Mutations in a nanobody designed against archaeal ribosomal protein eL31

The target is the archaeal large ribosomal subunit protein eL31: MATKEEKEFKEIVYTIPLRDLLRTPRTSRAPKAIKLIRAYVARHRKTDPANIWIDKEVNEFIWSRGIEHPPNKVILKVSWYEGEDLVGIYLPDE

The starting nanobody, numbered sequentially like the target, is: EVQLVESGGGVVQPGGSLRLSCVASRITSSTNIMAWYRQTPGNQRDWLATIWGPDITFYADSVKGRFTVSRDNAKNTVYLQMNSLRPEDTALYYCRDIRRRYWGQGTLVTVSS

Backbone model:
């Protein structure tokens, strides 16, 4: 039985398609990837994109790959507390 | 693997104050959802406070107004400021990385005359 006061923590894994980046100029691909990730998560979690925290390690992963060789998809862990609007996006465990 | 180390526990008189610290030992990992719990012998761990990102905090009603969770991102440290301490606050205090589900080893707080 969970305590009355502790909010329930939730996580889910998404596989986010990024193939639209193939139509994006190389210099814009990393910013576009971040925008696609944010939009995807906002739609699937039914939350305002402004409530989405993207962990710095996700940014670093995308920028290390996305300028010249963006991945076709990315696997990310999405975390939230039930009843709170904030949604966090993180690299998967290990 | 993130290791968490609590410190700052000790013996304090009722009405006193104490600040606990929790340092993440593997600071290349993001630890941006952190919480404090406490436990007395024979009981489950009780949640006290959570800090998420720079400024989102939640508190258990039993400590709201007396305890404040905060963080210093440059030091990968989370703090629990405990004011107006009472004998029933005597417990082993733990920090936890919520996403990775790691616990620290605990720091003992004793509130006694």
């Amino acid at each position: 039985m969970a305590t009355k006061e502790e909010k329930e923590f939730k996580e889910i894994v998404y596989t986010i398609p990024l193939r639209d980046l193939l139509r994006t100029p190389r210099t814009s691909r990393a910013p576009k990837a971040i925008k696609l990730i944010r939009a995807y998560v906002a739609r699937h979690r039914k939350t305002d994109p402004a409530n989405i925290w993207i962990d710095k390690e996700v940014n670093e992963f995308i920028w290390s790959r996305g300028i010249e060789h963006p991945p076709n998809k990315v696997i990310l862990k999405v975390s939230w507390y039930e009843g709170e609007d904030l949604v966090g996006i993180y690299l998967p465990d290990e | 693997e993130v290791q968490l180390v609590e410190s700052g526990g000790g013996v304090v008189q009722p009405g006193g104050s104490l600040r606990l610290s929790c340092v993440a030992s593997r600071i290349t990992s993001s630890t941006n959802i952190m919480a404090w719990y406490r436990q007395t012998p024979g009981n489950q761990r009780d949640w006290l406070a959570t800090i998420w990102g720079p400024d989102i905090t939640f508190y258990a009603d039993s400590v709201k107004g007396r305890f404040t969770v905060s963080r210093d991102n440059a030091k990968n440290t989370v703090y629990l400021q405990m004011n107006s301490l009472r004998p029933e606050d005597t417990a082993l205090y733990y920090c936890r990385d919520i996403r990775r589900r790691y616990w620290g080893q605990g720091t003992l707080v004793t509130v006694s005359s």

Every structure and outcome described here is a prediction, and none rests on a binding measurement.

In round 1, S30D/I98W is a much poorer predicted binder than the starting design, the first incumbent. Binder S30 in CDR1 only grazes target D55, E57 and Y90, while I98 in CDR3 packs against target F9. The variant cannot be placed reliably on the target. Aspartate may be repelled by the acidic residues and tryptophan may be too bulky, but the two effects cannot be separated.

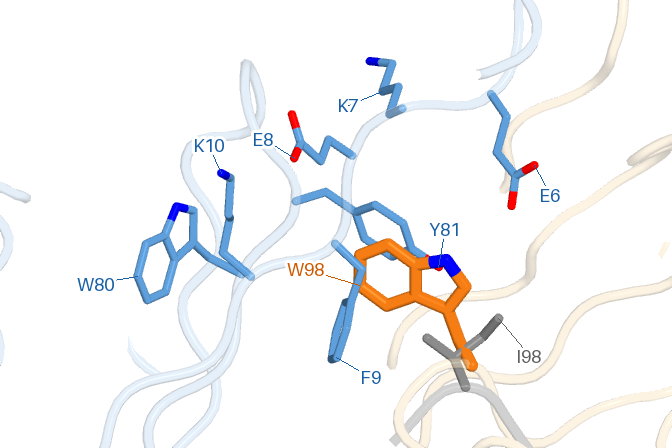
I98W overlaid on the earlier pose near target F9, W80 and Y81, with the old side chain gray, the new one orange and target residues blue. The close-ups each come from a single predicted structure, whose polar contacts are dashed; the discussion ignores those that don't recur across predictions.

Round 2 tests I98L alone and gives a far poorer predicted binder, with no dependable binding mode. Leucine matches isoleucine in size and hydrophobicity but branches farther from the backbone, so the fit against target F9 probably depends on shape.

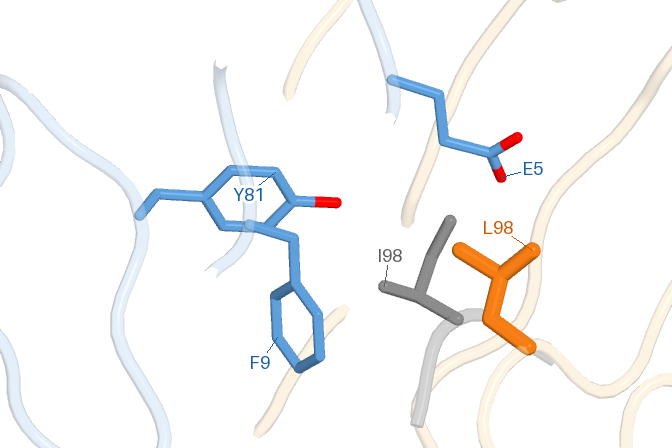
I98L beside target E5, F9 and Y81.

P54I/R99K, in round 3, is also a much poorer predicted binder, and its placement is uncertain. Binder P54 in CDR2 lightly touches target W53, while R99 in CDR3 lies against target F9 and Y90 and hydrogen-bonds to the L91 backbone. Lysine keeps the charge but lacks arginine's flat guanidinium group, and isoleucine frees a backbone that proline restrains. Either could be responsible.

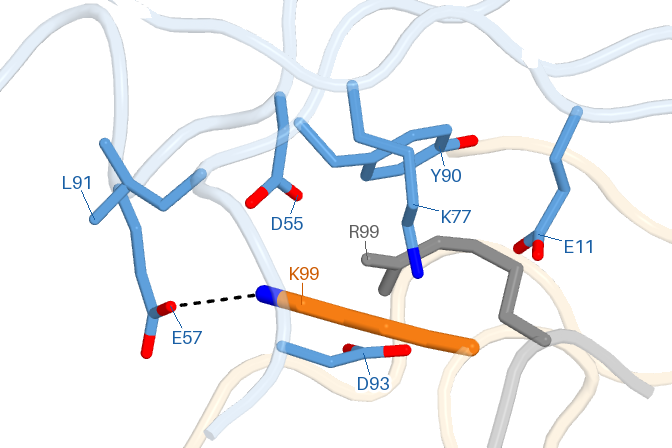
R99K with target Y90, L91 and D93.

Round 4 introduces I33T/T50K, a far poorer predicted binder. Binder I33 in CDR1 packs against target F9 and Y81, and T50 in CDR2 also meets Y81. No reliable pose remains, perhaps because this aromatic patch is ill suited to a smaller polar side chain, a long charged one, or both.

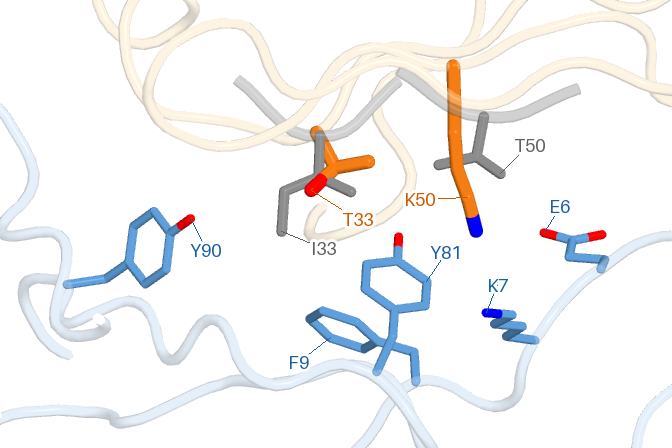
I33T/T50K near target F9, Y81 and Y90.

With W52I in round 5, the nanobody is a much poorer predicted binder. Binder W52 in CDR2 spreads across target W80, Y81, L86 and V87 and hydrogen-bonds to Y90. The variant has no convincing pose, plausibly because isoleucine cannot cover the same stretch of strand surface.

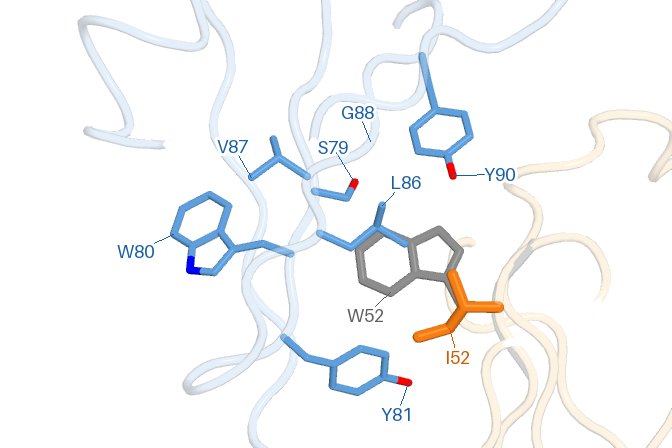
W52I overlaid on the earlier pose, with target W80, Y81, L86, V87 and Y90.

In round 6, I56T is a better predicted binder and becomes the incumbent. The isoleucine at this CDR2 position only brushes target L86, whereas threonine packs against it. The smaller side chain, still branched at the beta carbon, may settle closer while exposing less hydrophobic surface to water.

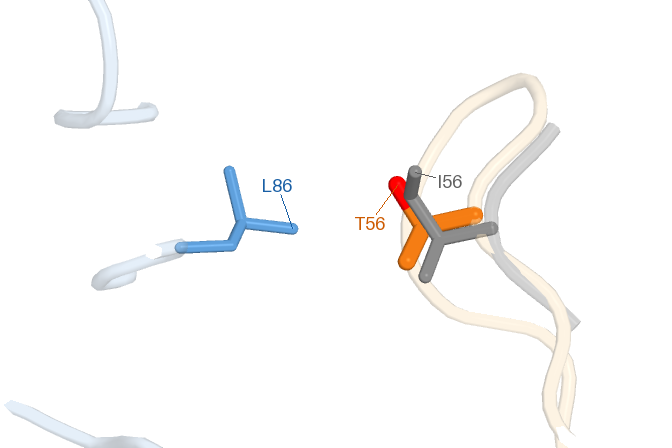
I56T next to target L86.

Round 7 brings R99Y, a far poorer predicted binder that is not retained. In the incumbent, binder R99 rests on target F9 and Y90 and forms a salt bridge with D93. Tyrosine offers a flat surface but no positive charge, which may explain why the variant finds no reliable pose.

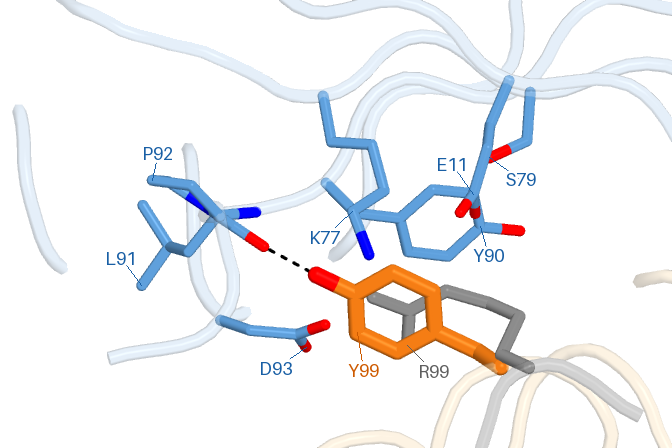
R99Y with target Y90, L91 and D93.

T31I, in round 8, is about as good a predicted binder as the incumbent, which stays. Neither side chain at this CDR1 position makes a consistent contact with the target, in keeping with the unchanged outcome.

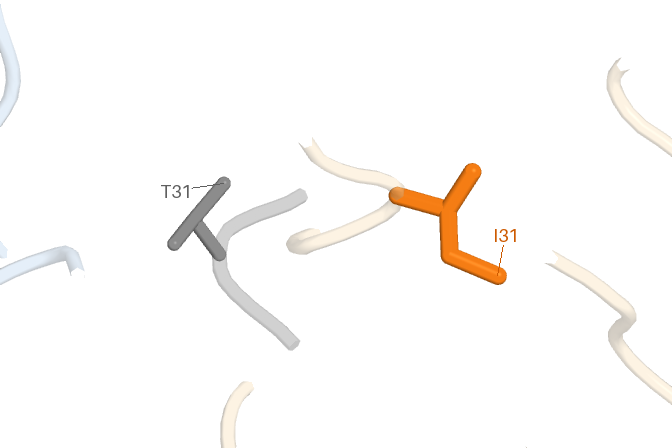
T31I, with the old binder overlaid on the new pose and no target residue close enough to draw.

Round 9 combines P54W/T56N and yields a poorer predicted binder. Binder position 54 loses its light touch on target W53, and N56 only skims target L86, where threonine packed. Binder framework residue D61 also loses its backbone hydrogen bond to target E5. CDR2 appears to sit less snugly, though neither mutation can be singled out.

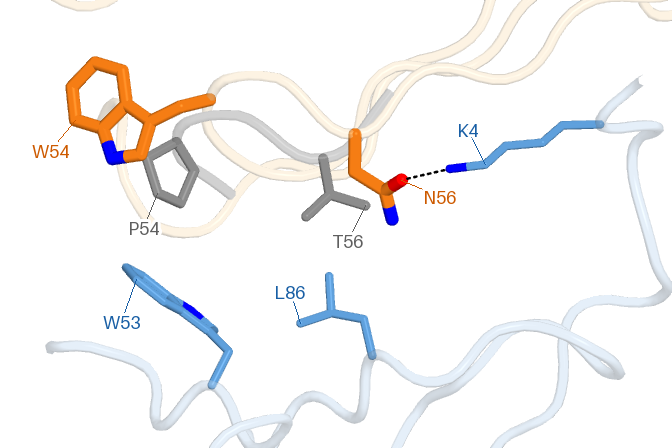
P54W/T56N near target K4, W53 and L86.

In round 10, F58L makes a better predicted binder and is carried forward alongside I56T. The CDR2 phenylalanine packs against target Y81 and E84, while leucine keeps only E84. Binder P54 gains packing on target L86, but binder W52 loses its contacts with target S79 and V87 and its hydrogen bond to Y90. These shifts do not readily explain the improvement.

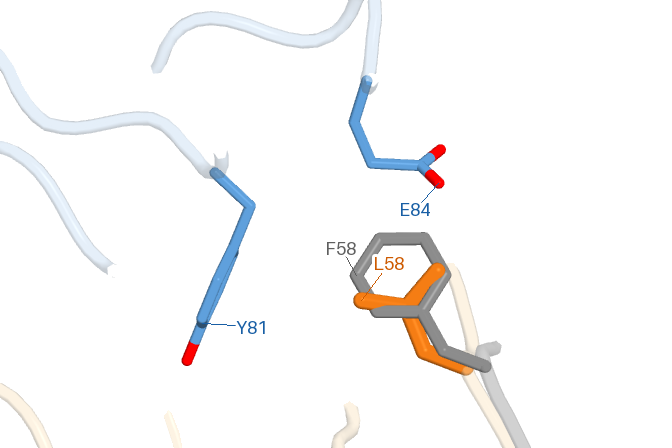
F58L beside target Y81 and E84.

Round 11 tests W52F, a poorer predicted binder than the new incumbent. Phenylalanine preserves the packing on target Y81 and L86 but no longer reaches W80. Unlike isoleucine, it supports a defined pose, suggesting that an aromatic ring does part of the job and the larger indole does it better.

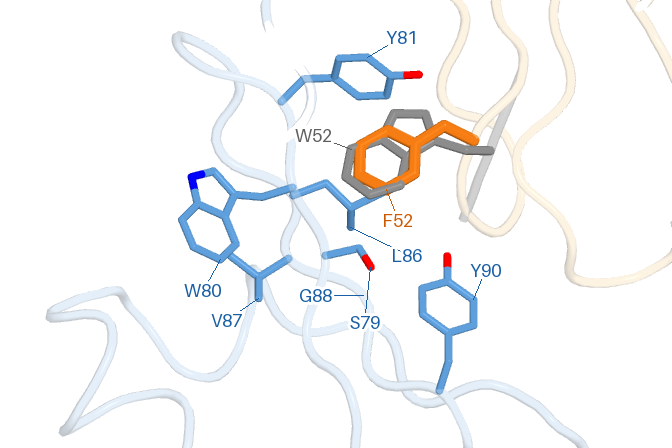
W52F with target W80, Y81 and L86.

I98S, in round 12, is a much poorer predicted binder and cannot be positioned with confidence. Small, polar serine presumably leaves target F9 uncovered. Together with the leucine result, this suggests that binder position 98 needs both nonpolar bulk and a particular shape.

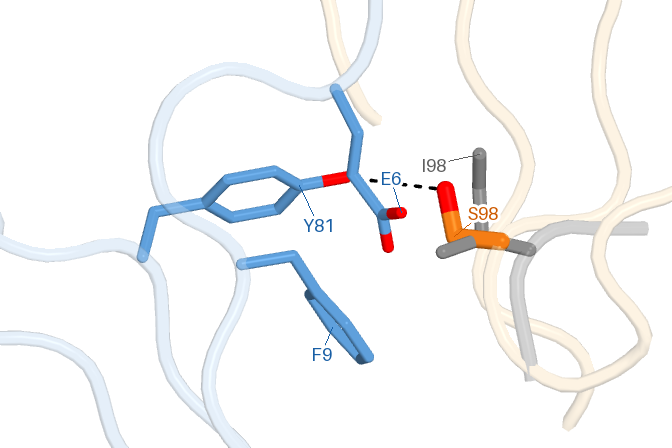
I98S near target E6, F9 and Y81.

Round 13 pairs N32P/L58F, and the resulting better predicted binder takes over as incumbent. In CDR1, binder N32 packs on target Y90, whereas P32 has no persistent contact. Its neighbors engage instead: S29 packs against and hydrogen-bonds to target E57, and T31 meets target W53. The restored F58 contacts target K7 and Y81 as well as E84. Because this design differs from the round 6 incumbent only by N32P, the proline appears beneficial, perhaps by shaping the loop. The separate effect of restoring F58 is unknown.

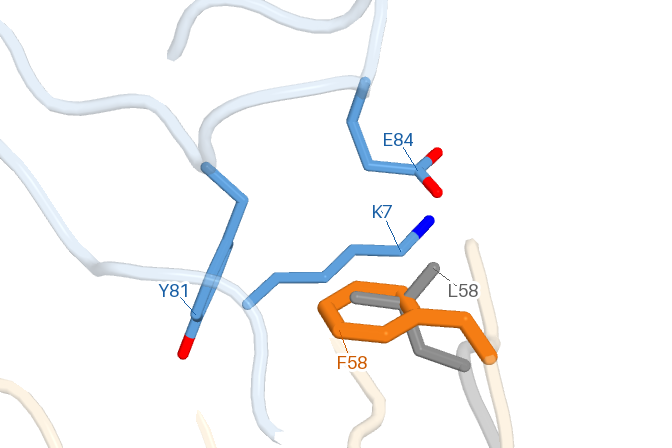
L58F with target K7, Y81 and E84.

In round 14, D55T/T56I gives a far poorer predicted binder with no trustworthy pose. Binder D55 has no regular target contact, while T56 packs on target L86. Returning to isoleucine reverses the gain of round 6, but the aspartate may also help shape CDR2, so the loss cannot be assigned to either mutation.

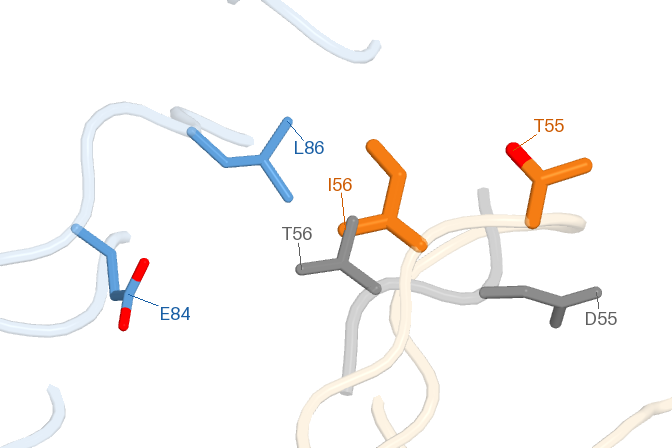
D55T/T56I near target E84 and L86.

G53F/I98Y, in round 15, is a much poorer predicted binder, again without a reliable placement. Binder G53 lies just within reach of target W53 and L86, where a ring could crowd the interface or strain CDR2. Tyrosine replaces the isoleucine packed on target F9, a position sensitive to every substitution tested. Either change could suffice.

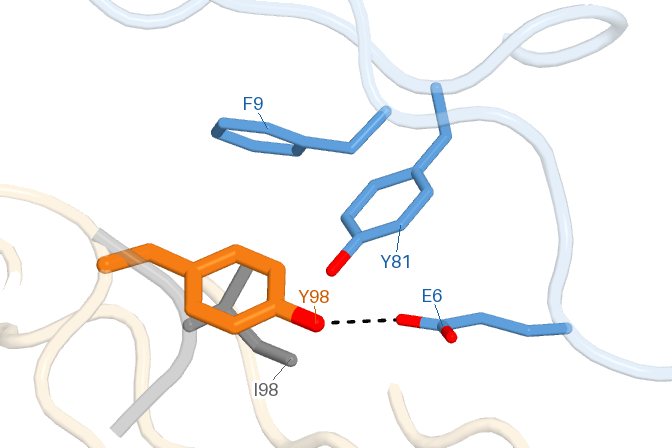
I98Y beside target E6, F9 and Y81.

Round 16 introduces S29Y/T50I, and the variant is a far poorer predicted binder. Binder S29 hydrogen-bonds to target E57 and T50 packs on target Y81, but the variant has no well-defined pose. Tyrosine would carry its hydroxyl much farther out, and isoleucine adds bulk while removing a hydroxyl. Their individual effects are unresolved.

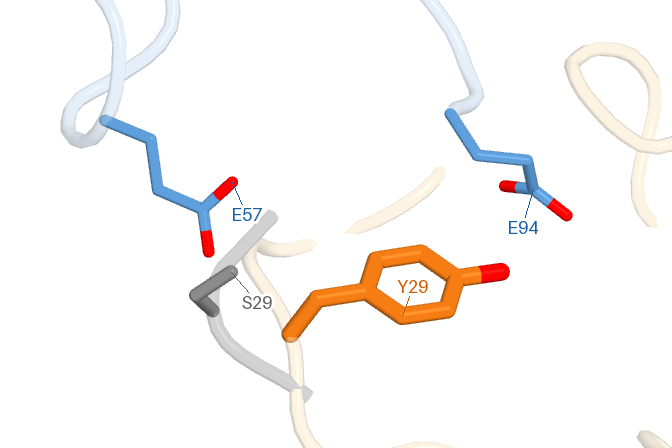
S29Y with target E57 and E94.

With W52E in round 17, the design is a much poorer predicted binder and lacks a credible pose. The incumbent's tryptophan covers target S79, W80, Y81 and L86. Glutamate would put a charge on this largely nonpolar surface and, like isoleucine, supplies no ring.

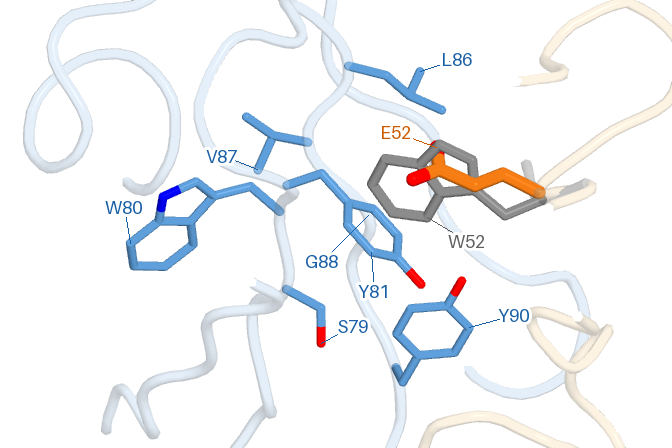
W52E overlaid on the earlier pose, with target S79, W80, Y81 and L86.

In round 18, S29L is a far poorer predicted binder. Leucine cannot make serine's hydrogen bond to target E57 and has no lasting contact of its own. Binder W52 gains a hydrogen bond to target Y90 and binder R99 a salt bridge to target E11. However, binder P54 leaves target L86, binder F58 leaves target K7, and binder R100 loses its salt bridge to target E94. The serine may therefore help to position the whole nanobody.

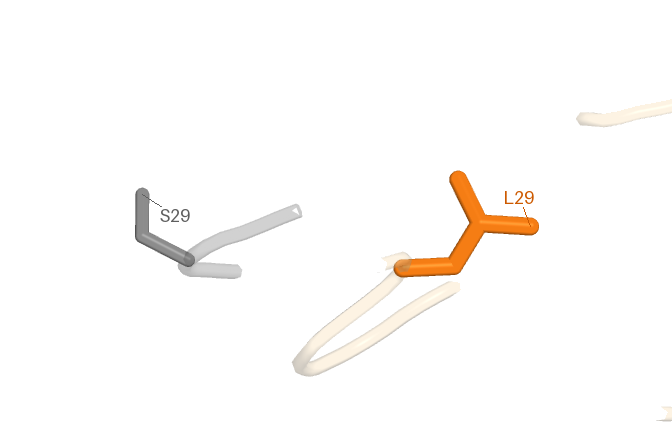
S29L, with the old binder overlaid on the new pose and no target residue close enough to draw.

The best design is the round 13 incumbent, which carries N32P/I56T. It is a much better predicted binder than the start, although its interface is modelled with only moderate confidence. Its sequence is: EVQLVESGGGVVQPGGSLRLSCVASRITSSTPIMAWYRQTPGNQRDWLATIWGPDTTFYADSVKGRFTVSRDNAKNTVYLQMNSLRPEDTALYYCRDIRRRYWGQGTLVTVSS

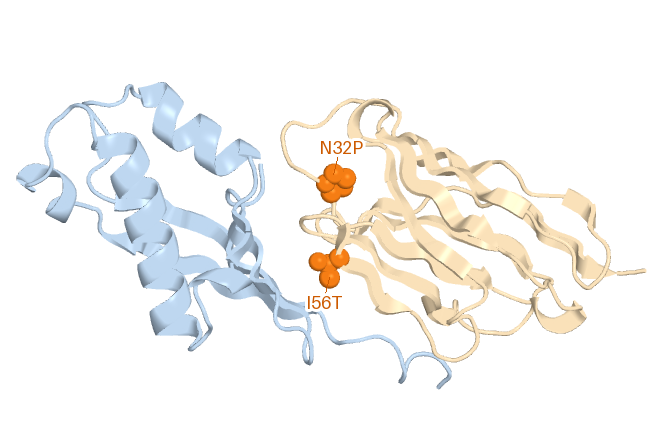
The final complex, with the target pale blue, the binder pale orange and the side chains that differ from the start as orange spheres.

The predictions favor a binder that covers the target's strand residues F9, W80, Y81 and L86 with closely fitting, largely nonpolar side chains. Single mutations support a large aromatic at binder position 52, where tryptophan does best, and isoleucine at 98 against target F9. Binder I33 and T50 also pack on this surface, but were changed only in pairs. Compact threonine is preferred to isoleucine at binder position 56, and both leucine and phenylalanine appear in improved designs at 58.

Around this core, the predictions favor polar partners for the acidic rim: a small hydrogen-bond donor at binder position 29 for target E57, and arginine at 99, which lies on target Y90 and bonds to the L91 backbone. Proline at binder position 32 seems to help indirectly, with neighboring T31 now hydrogen-bonding to target D55. The R100 salt bridge to target E94 and the framework contacts of Y37, W47 and D61 with target E5 and E6 are present but untested. The changes to avoid are shrinking or charging binder position 52, altering the shape of 98, replacing the serine at 29 with a bulky hydrophobic residue, and giving up the arginine at 99.